# Edits to a minibinder against a YybH family protein

The target is a YybH family protein from an unclassified Thioalkalivibrio.

Target sequence: MATFPSPQSAEAAFYEAFQAGDPQGMREVWHDSDECVCIHPGGERLQGTDVILESWDDILPGMRGVVVHRTQVTAIPGDDLVLHVLRENLYVHGERRGVMLATNGYRQVGDSWRMVLHHASPDPEPAPEWPTGGMH

Starting binder sequence: MKKFEKEVKILEKIAKKNGKEYKLKEVIEKYKGDPYVHVNFYYYKKEGKKWKLLYNELVSLKNATIEEAKELLEEKLKEFLKKQ

The two are predicted to dock like this:
Amino acid sequence: MATFPSPQSAEAAFYEAFQAGDPQGMREVWHDSDECVCIHPGGERLQGTDVILESWDDILPGMRGVVVHRTQVTAIPGDDLVLHVLRENLYVHGERRGVMLATNGYRQVGDSWRMVLHHASPDPEPAPEWPTGGMH
Amino acid sequence: MKKFEKEVKILEKIAKKNGKEYKLKEVIEKYKGDPYVHVNFYYYKKEGKKWKLLYNELVSLKNATIEEAKELLEEKLKEFLKKQ
């Protein structure tokens, strides 16, 4: 079982699983708790880890080949709960296909940080593209 | 309360283009036992006596060292200046 020593580690693992279409990696990132909430872009509010992971099982096969470039990352610190507010720039074959506004929440559970919140919505006014070197 | 050991490295570089000054700040963090090195880049333009933050990004590098992450500074600065 993977251990994430920081919110940044849990977040990197979340987006790695997202980009790889990796259901097992996604399961390792999420906390196992009824407190967990996920809201996919345009989707209903999902509560509880089992429902959330079932939703990722449905979504992840379509994500292979998508690269997520994280920008405008703001950390809202806390002792055992941290929020990251950020933009997800979604690229396919080097072209930006969309931008999502995201709020991600991480809780310290024992010796690991794990995701407890993912809320993403389309950015209605996407910022201009910035340096492309981060796409690889 | 911080429970995990980490190593932090901060680099800054200032450059000029077309009579204007720009700065790139690189903040590198590596936690013990973490397969990732996390790198925040902050991009600034000087306006008067102040640095205005234009943009920031986070890159997580799997199986990288802090020394490898430091190598990103020059390339990121070059790309930034091309856009200015």

All structures and changes in binding described here are computed predictions, not measurements.

## Aspartate in place of Lys49

If aspartate is put in place of Lys49 in the starting binder, the mutant is predicted to bind about equally well. Neither side chain makes lasting contact with the target from this loop, which probably explains why the charge reversal matters so little. The starting binder remains the template for further edits.

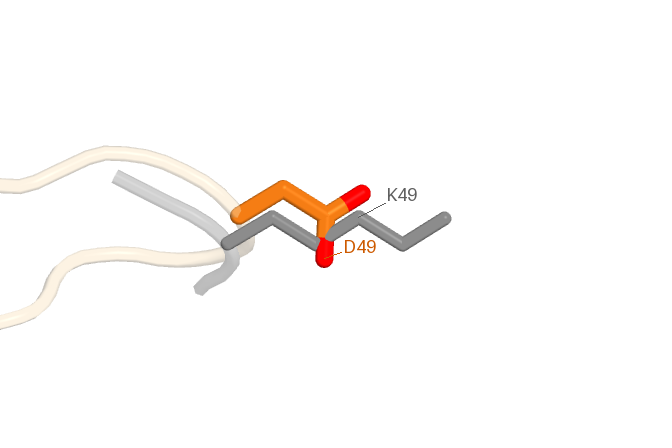
Aspartate in place of binder Lys49, with the old side chain gray and the new one orange; target residues, blue in close-ups, are too distant to appear here. Here and below, any dashes link polar atoms that lie close in one sampled model; the text counts only contacts that most of the models share.

## Lysine in place of Glu57

Predicted binding with lysine in place of Glu57, on the binder's fourth strand, holds. Glutamate hydrogen-bonds to target His69, whereas lysine lies against target Thr71 and forms a salt bridge with target Glu129. Binder Lys45, Glu79 and Gln84 also gain contacts along the target's Trp130 to Gly133 loop. The new interactions may simply offset the lost one, and the edit is not kept.

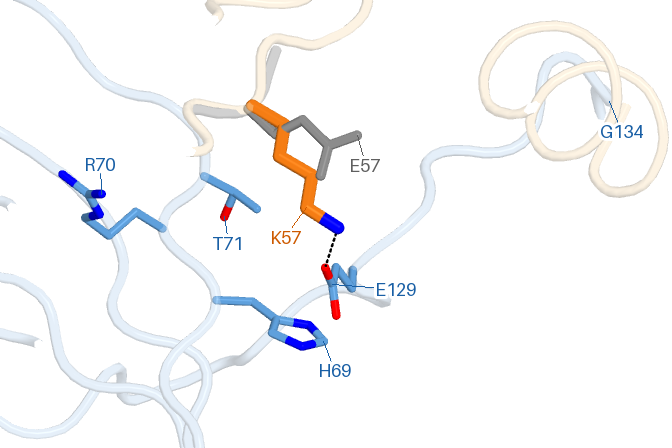
Lysine in place of binder Glu57, with target His69, Arg70, Thr71 and Glu129.

## Phenylalanine in place of His38

The binder bearing phenylalanine in place of His38 underperforms the template in prediction. From the third strand, histidine rests against Gln8 and hydrogen-bonds to Ser9, both on a target helix. Phenylalanine is larger and cannot make that bond, but the mutant's placement is too uncertain to confirm either cause. His38 stays.

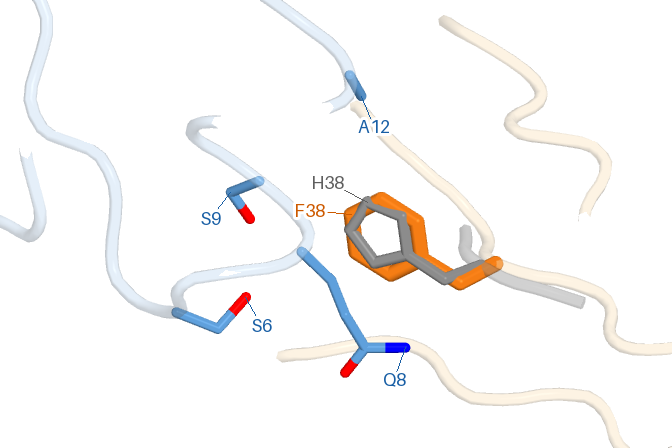
Phenylalanine in place of binder His38, with target Ser6, Gln8, Ser9 and Ala12.

## Tyrosine in place of Ser60

The predicted outcome for tyrosine in place of Ser60, compared with the template, is a large loss. This loop serine hydrogen-bonds to target Arg70. No reliable arrangement of the complex emerges for the mutant, so crowding by the much larger ring is only an inference. Ser60 stays.

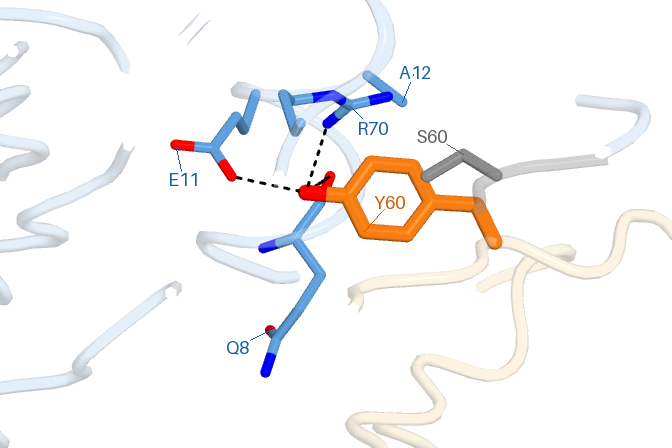
Tyrosine in place of binder Ser60, with target Gln8, Glu11, Ala12 and Arg70.

## Glutamate, alanine and phenylalanine in place of Lys32, Tyr36 and Tyr55

If glutamate is put in place of Lys32, alanine in place of Tyr36 and phenylalanine in place of Tyr55, the binder is expected to bind far worse. In the template, loop residue Lys32 only grazes target Pro5. Tyr36, also in a loop, covers target Ala12 and Ala13 and hydrogen-bonds to target Glu16, while Tyr55 on the fourth strand meets target Thr71 and Trp130. Losing the ring at position 36 is a plausible cause, but the edits are not separated and the mutant's contacts are uncertain. None is kept.

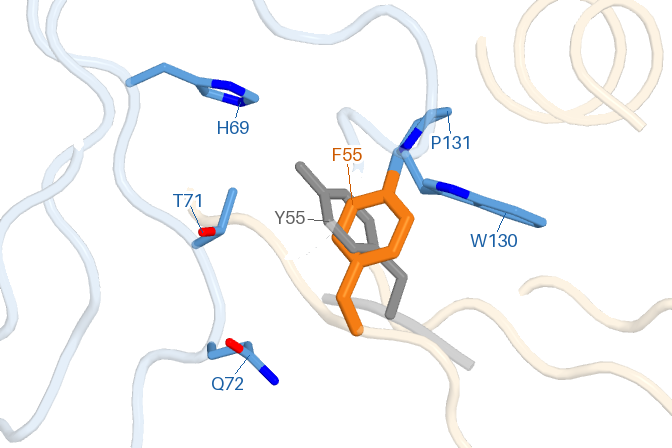
Phenylalanine in place of binder Tyr55, with target His69, Thr71, Gln72, Trp130 and Pro131.

## Lysine, asparagine and phenylalanine in place of Glu29, Tyr31 and Lys32

Modelled binding worsens with lysine in place of Glu29, asparagine in place of Tyr31 and phenylalanine in place of Lys32. On the template's second strand, Glu29 hydrogen-bonds to target Gln8 and Tyr31 lies over target Pro5 and Ser6; Lys32 is peripheral. Aromatic rings stack well on proline, and asparagine offers much less surface. However, the mutant cannot be placed reliably and no single edit can be blamed. The template is unchanged.

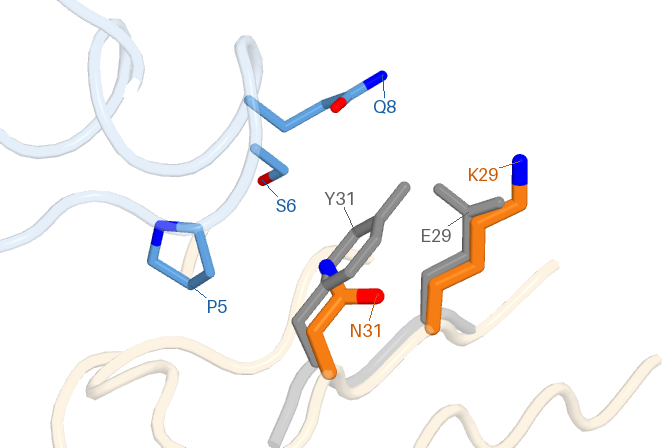
Asparagine in place of binder Tyr31 and lysine in place of binder Glu29, with target Pro5, Ser6 and Gln8.

## Aspartate in place of Glu57

The binder bearing aspartate in place of Glu57 is predicted to fall far below the template, and its position on the target is uncertain. Aspartate keeps the charge but is shorter, so it may fail to reach target His69, and it is poorly suited to strands. Since the long lysine is tolerated, reach or strand preference seems more important here than charge. Glu57 stays.

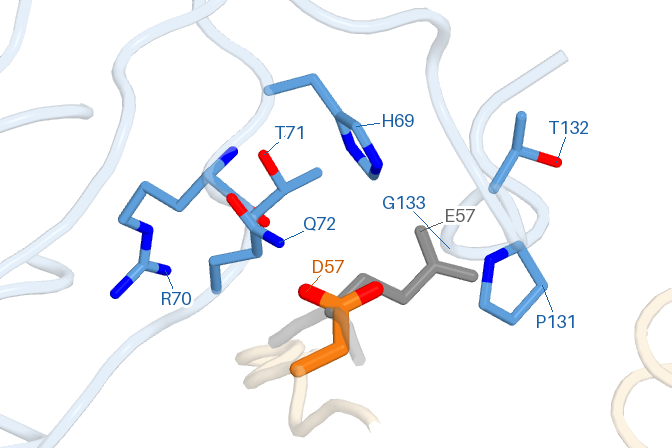
Aspartate in place of binder Glu57, with target His69 to Gln72 and Pro131 to Gly133.

## Tryptophan in place of Tyr36

The computed outcome for tryptophan in place of Tyr36 is a gain over the template. Tyrosine covers target Ala12 and Ala13 and hydrogen-bonds to target Glu16. Tryptophan gives up that bond and lies along target Ser9, Ala12 and Glu16, while binder His38 gains close contact with target Ser9. The small side chains on this helix face probably leave room for a broad ring. This mutant becomes the template.

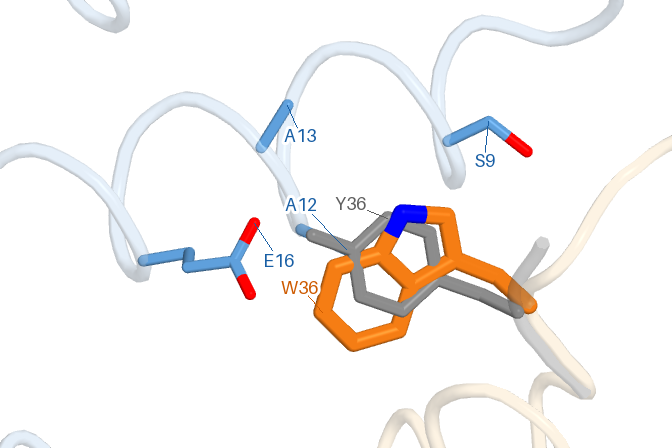
Tryptophan in place of binder Tyr36, with target Ser9, Ala12, Ala13 and Glu16.

## Phenylalanine in place of His38, alongside Trp36

If phenylalanine is put in place of His38 in this template, the binder is predicted to bind far worse. Histidine here touches target Gln8 and Ser9 and hydrogen-bonds to the serine's backbone and side chain. The mutant again yields no dependable complex. A larger ring without polar atoms may fit poorly against this part of the helix, and the edit is dropped.

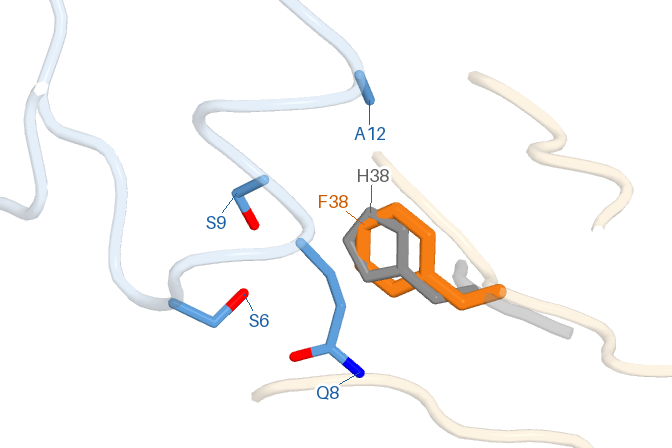
Phenylalanine in place of binder His38, with target Ser6, Gln8, Ser9 and Ala12.

## Asparagine in place of Lys2

Expected binding with asparagine in place of Lys2 holds. In the template, this loop lysine forms a salt bridge with target Asp111, and its backbone hydrogen-bonds to target Gln108. Asparagine keeps neither interaction, although binder Leu54 and Tyr55 gain contact with target Trp130 and Gln72, respectively. Contacts so near the chain end may contribute little. The template is unchanged.

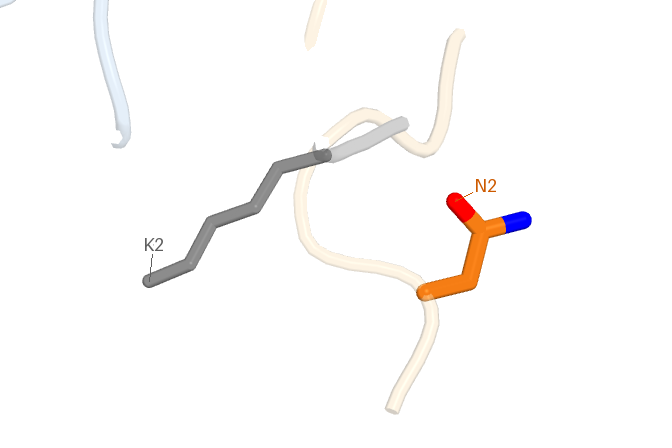
Asparagine in place of binder Lys2, with the old binder overlaid on the new pose and no target residue near enough to show.

## Isoleucine in place of Leu58

The binder bearing isoleucine in place of Leu58 performs like the template in prediction. Both residues pair the fourth strand's backbone with that of target Arg70 and rest against that residue. Isoleucine also reaches target Val73, without evident benefit. The preserved pairing may explain the tolerance, and Leu58 stays.

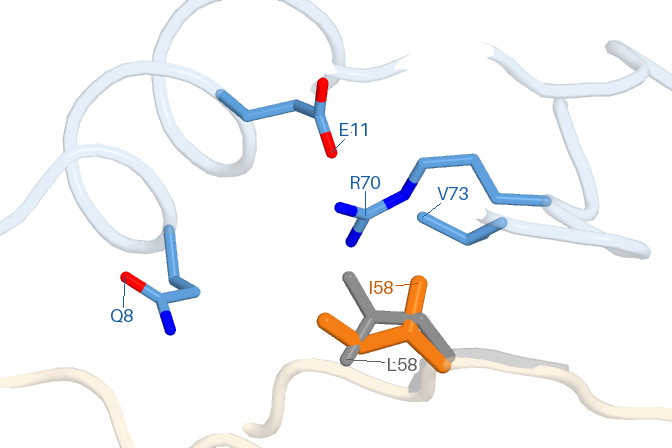
Isoleucine in place of binder Leu58, with target Gln8, Glu11, Arg70 and Val73.

## Leucine in place of His38

The modelled outcome for leucine in place of His38 is a loss against the template. Leucine still touches target Gln8 and Ser9 but cannot hydrogen-bond to the serine, and binder Glu29 loses its bond to target Gln8. New contacts from binder Phe4 to target Thr3 and binder Ser60 to target Ala12 apparently do not make up for this in the present template. The edit is not kept.

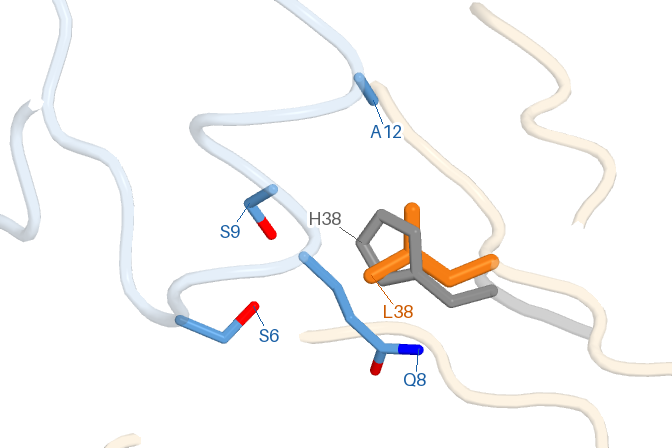
Leucine in place of binder His38, with target Ser6, Gln8, Ser9 and Ala12.

## Tyrosine, tyrosine and leucine in place of Phe4, Trp36 and Phe41

If tyrosine is put in place of both Phe4 and Trp36, and leucine in place of Phe41, the binder is expected to bind worse. Loop residue 4 shifts from target Pro5 and Asp111 to target Pro7 and Trp113. Tyr36 regains its bond to target Glu16, but binder Asp34 and His38 lose hydrogen bonds to target Ser9. Strand residue 41 stays off the interface. The result agrees with a preference for Trp36, though the other edits may contribute. None is kept.

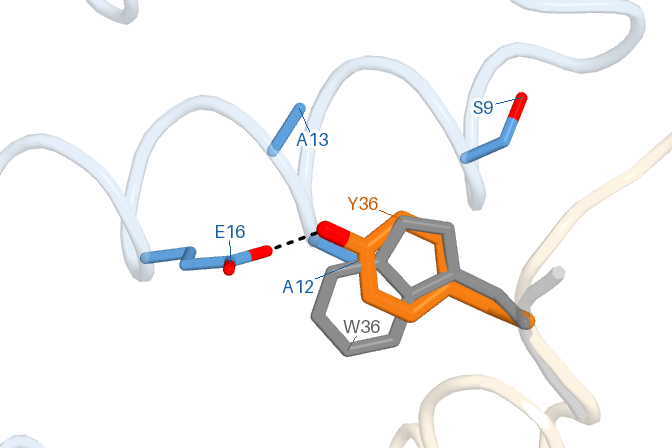
Tyrosine in place of binder Trp36, with target Ser9, Ala12, Ala13 and Glu16.

## Valine in place of Asn56

Predicted binding with valine in place of Asn56 worsens. On the fourth strand, asparagine lies against target Gln72, pairs with its backbone and hydrogen-bonds to the backbone of target Val73. Valine only brushes target Thr71 and Gln72. Binder Tyr43 shifts from target Trp130 to Pro131, and other small contacts appear. The amide, which valine lacks, probably helps secure the strand pairing, and Asn56 stays.

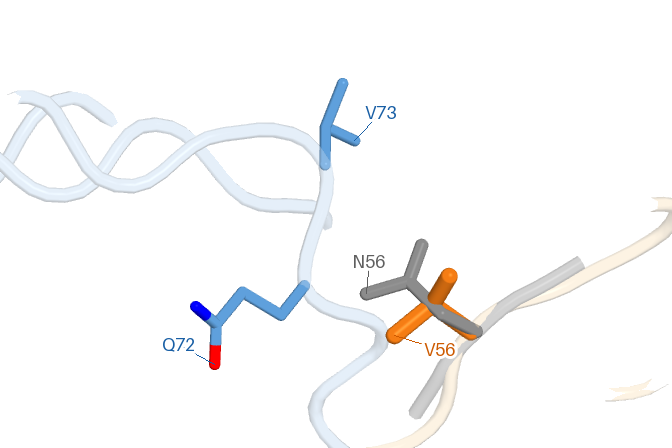
Valine in place of binder Asn56, with target Gln72 and Val73.

## Glutamate in place of Lys62

The binder bearing glutamate in place of Lys62 is computed to underperform the template. The loop lysine lies against target Glu16 and forms a salt bridge with it. Glutamate instead brings negative charges together, so attraction probably turns to repulsion. Lys62 stays.

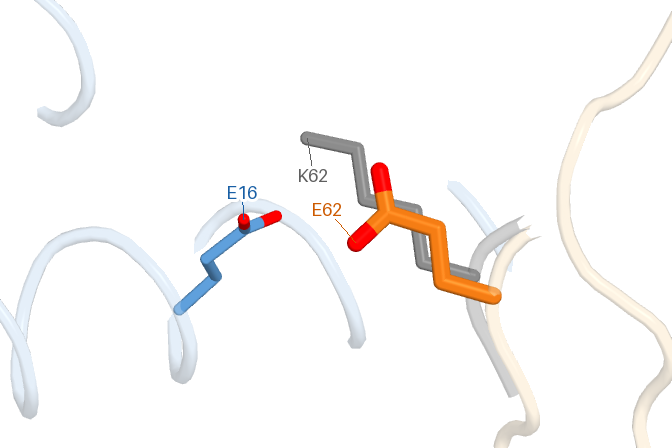
Glutamate in place of binder Lys62, with target Glu16.

## Glutamine in place of Glu79

The predicted outcome for glutamine in place of Glu79, in the binder's helix, is a gain over the template. Glutamate only skims target Pro131, Thr132 and Gly133, whereas glutamine settles against the proline. A neutral amide may be easier than a carboxylate to shield from water beside this nonpolar ring. This mutant becomes the template.

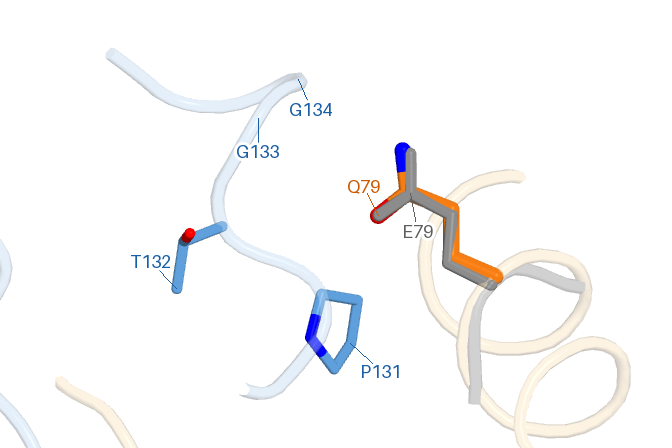
Glutamine in place of binder Glu79, with target Pro131, Thr132, Gly133 and Gly134.

## Aspartate in place of Ser60

If aspartate is put in place of Ser60, the binder is predicted to bind worse. A salt bridge replaces the hydrogen bond to target Arg70, aspartate touches target Ala12, and binder Leu54 meets target Trp130. Binder His38, however, loses its bond to the backbone of target Ser9. The mostly favorable contacts do not readily explain the loss, although aspartate may disturb the histidine. The edit is not kept.

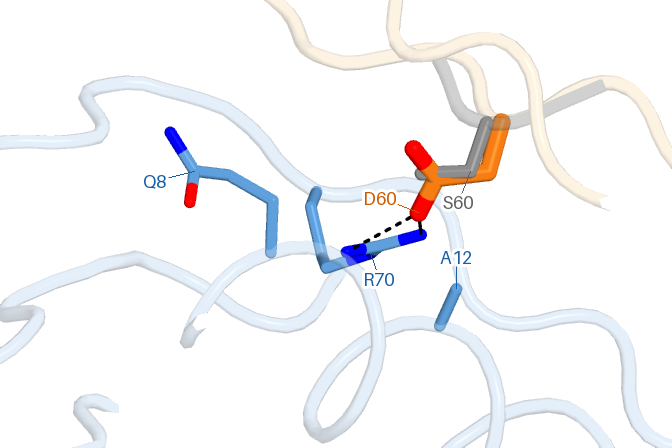
Aspartate in place of binder Ser60, with target Gln8, Ala12 and Arg70.

## Leucine, leucine and aspartate in place of His38, Tyr55 and Ser60

Modelled binding improves with leucine in place of both His38 and Tyr55 and aspartate in place of Ser60. Leu38 touches target Gln8 and Ser9 without histidine's hydrogen bonds. Leu55 meets target Thr71 and Trp130, giving up tyrosine's bond to that tryptophan and its contact with target Pro131. Asp60 forms a salt bridge with target Arg70, touches target Ala12 and now hydrogen-bonds to target Gln8. Binder Glu29 loses its bond to that glutamine, and the binder's first residues lose contacts.

Leu38 and Asp60 are each unfavorable alone, so context matters. They may complement each other around target Gln8, but Leu55 is never tested alone and its share is unknown. All three edits enter the template.

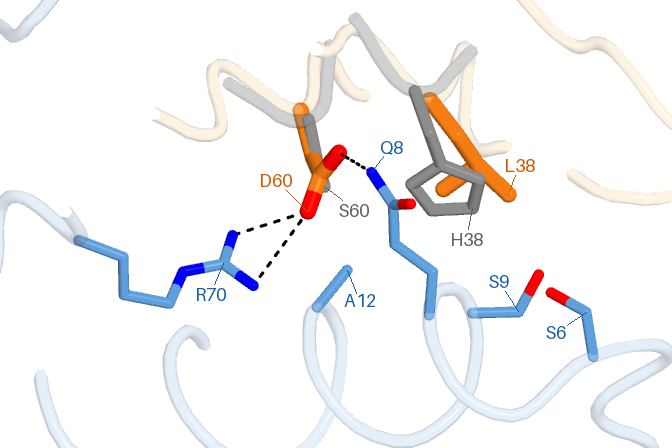
Leucine in place of binder His38 and aspartate in place of binder Ser60, with target Ser6, Gln8, Ser9, Ala12 and Arg70.

## Valine in place of Leu58

The binder bearing valine in place of Leu58 outperforms the template in prediction. Valine keeps the backbone pairing with target Arg70 and the contacts with target Arg70 and Val73, but no longer reaches target Gln8. Binder Asn56 also loses some contact with target Val73. Added contact therefore cannot explain the gain. Isoleucine, which also favors strands, is neutral in an earlier template, so valine's smaller size may be what helps. The edit is kept.

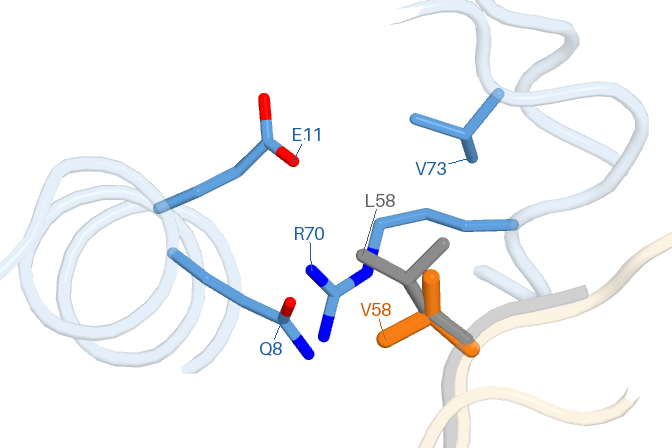
Valine in place of binder Leu58, with target Gln8, Glu11, Arg70 and Val73.

## The final design

The best design carries Trp36, Leu38, Leu55, Val58, Asp60 and Gln79. It is predicted to bind far better than the starting binder, and its interface is modelled with confidence.

Final binder sequence: MKKFEKEVKILEKIAKKNGKEYKLKEVIEKYKGDPWVLVNFYYYKKEGKKWKLLLNEVVDLKNATIEEAKELLEEKLKQFLKKQ

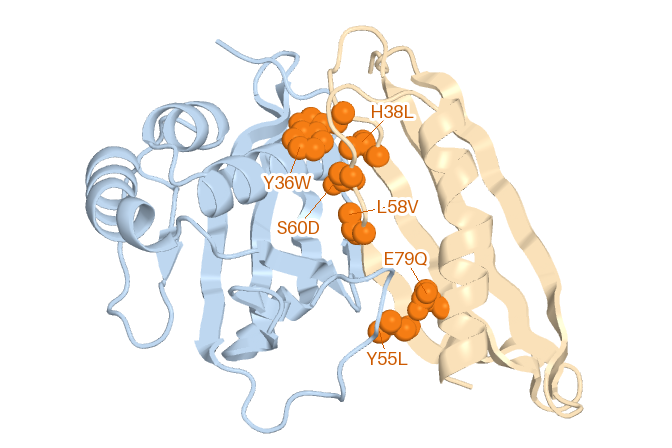
The final complex, with the target pale blue, the binder pale orange and side chains that differ from the start as orange spheres.

## What the predictions favor for this target

The predictions favor a binder strand paired with the target's His69 to Val73 segment. Binder position 56 suits asparagine, which bonds to the target backbone, 57 a long side chain such as glutamate or lysine, and 58 a compact valine.

Against the target helix, they favor tryptophan at binder position 36 and a positive charge at 62, facing target Glu16. Binder positions 38 and 60 are best chosen together: histidine with serine serves, while leucine with aspartate does better when Leu55 accompanies them.

At the edges, binder Phe4, Tyr31 and Asp34 surround target Pro5, and binder Tyr43, Leu55 and Phe80 meet target Trp130, though none is tested alone. Neutral glutamine is preferred to glutamate at binder position 79, even though its contact with target Pro131 is not evident in the final complex. Binder positions 2 and 49 tolerate the edits tried.

The predictions argue against phenylalanine at binder position 38, tyrosine at 60, valine at 56, aspartate at 57 and glutamate at 62, and against introducing Leu38 or Asp60 alone.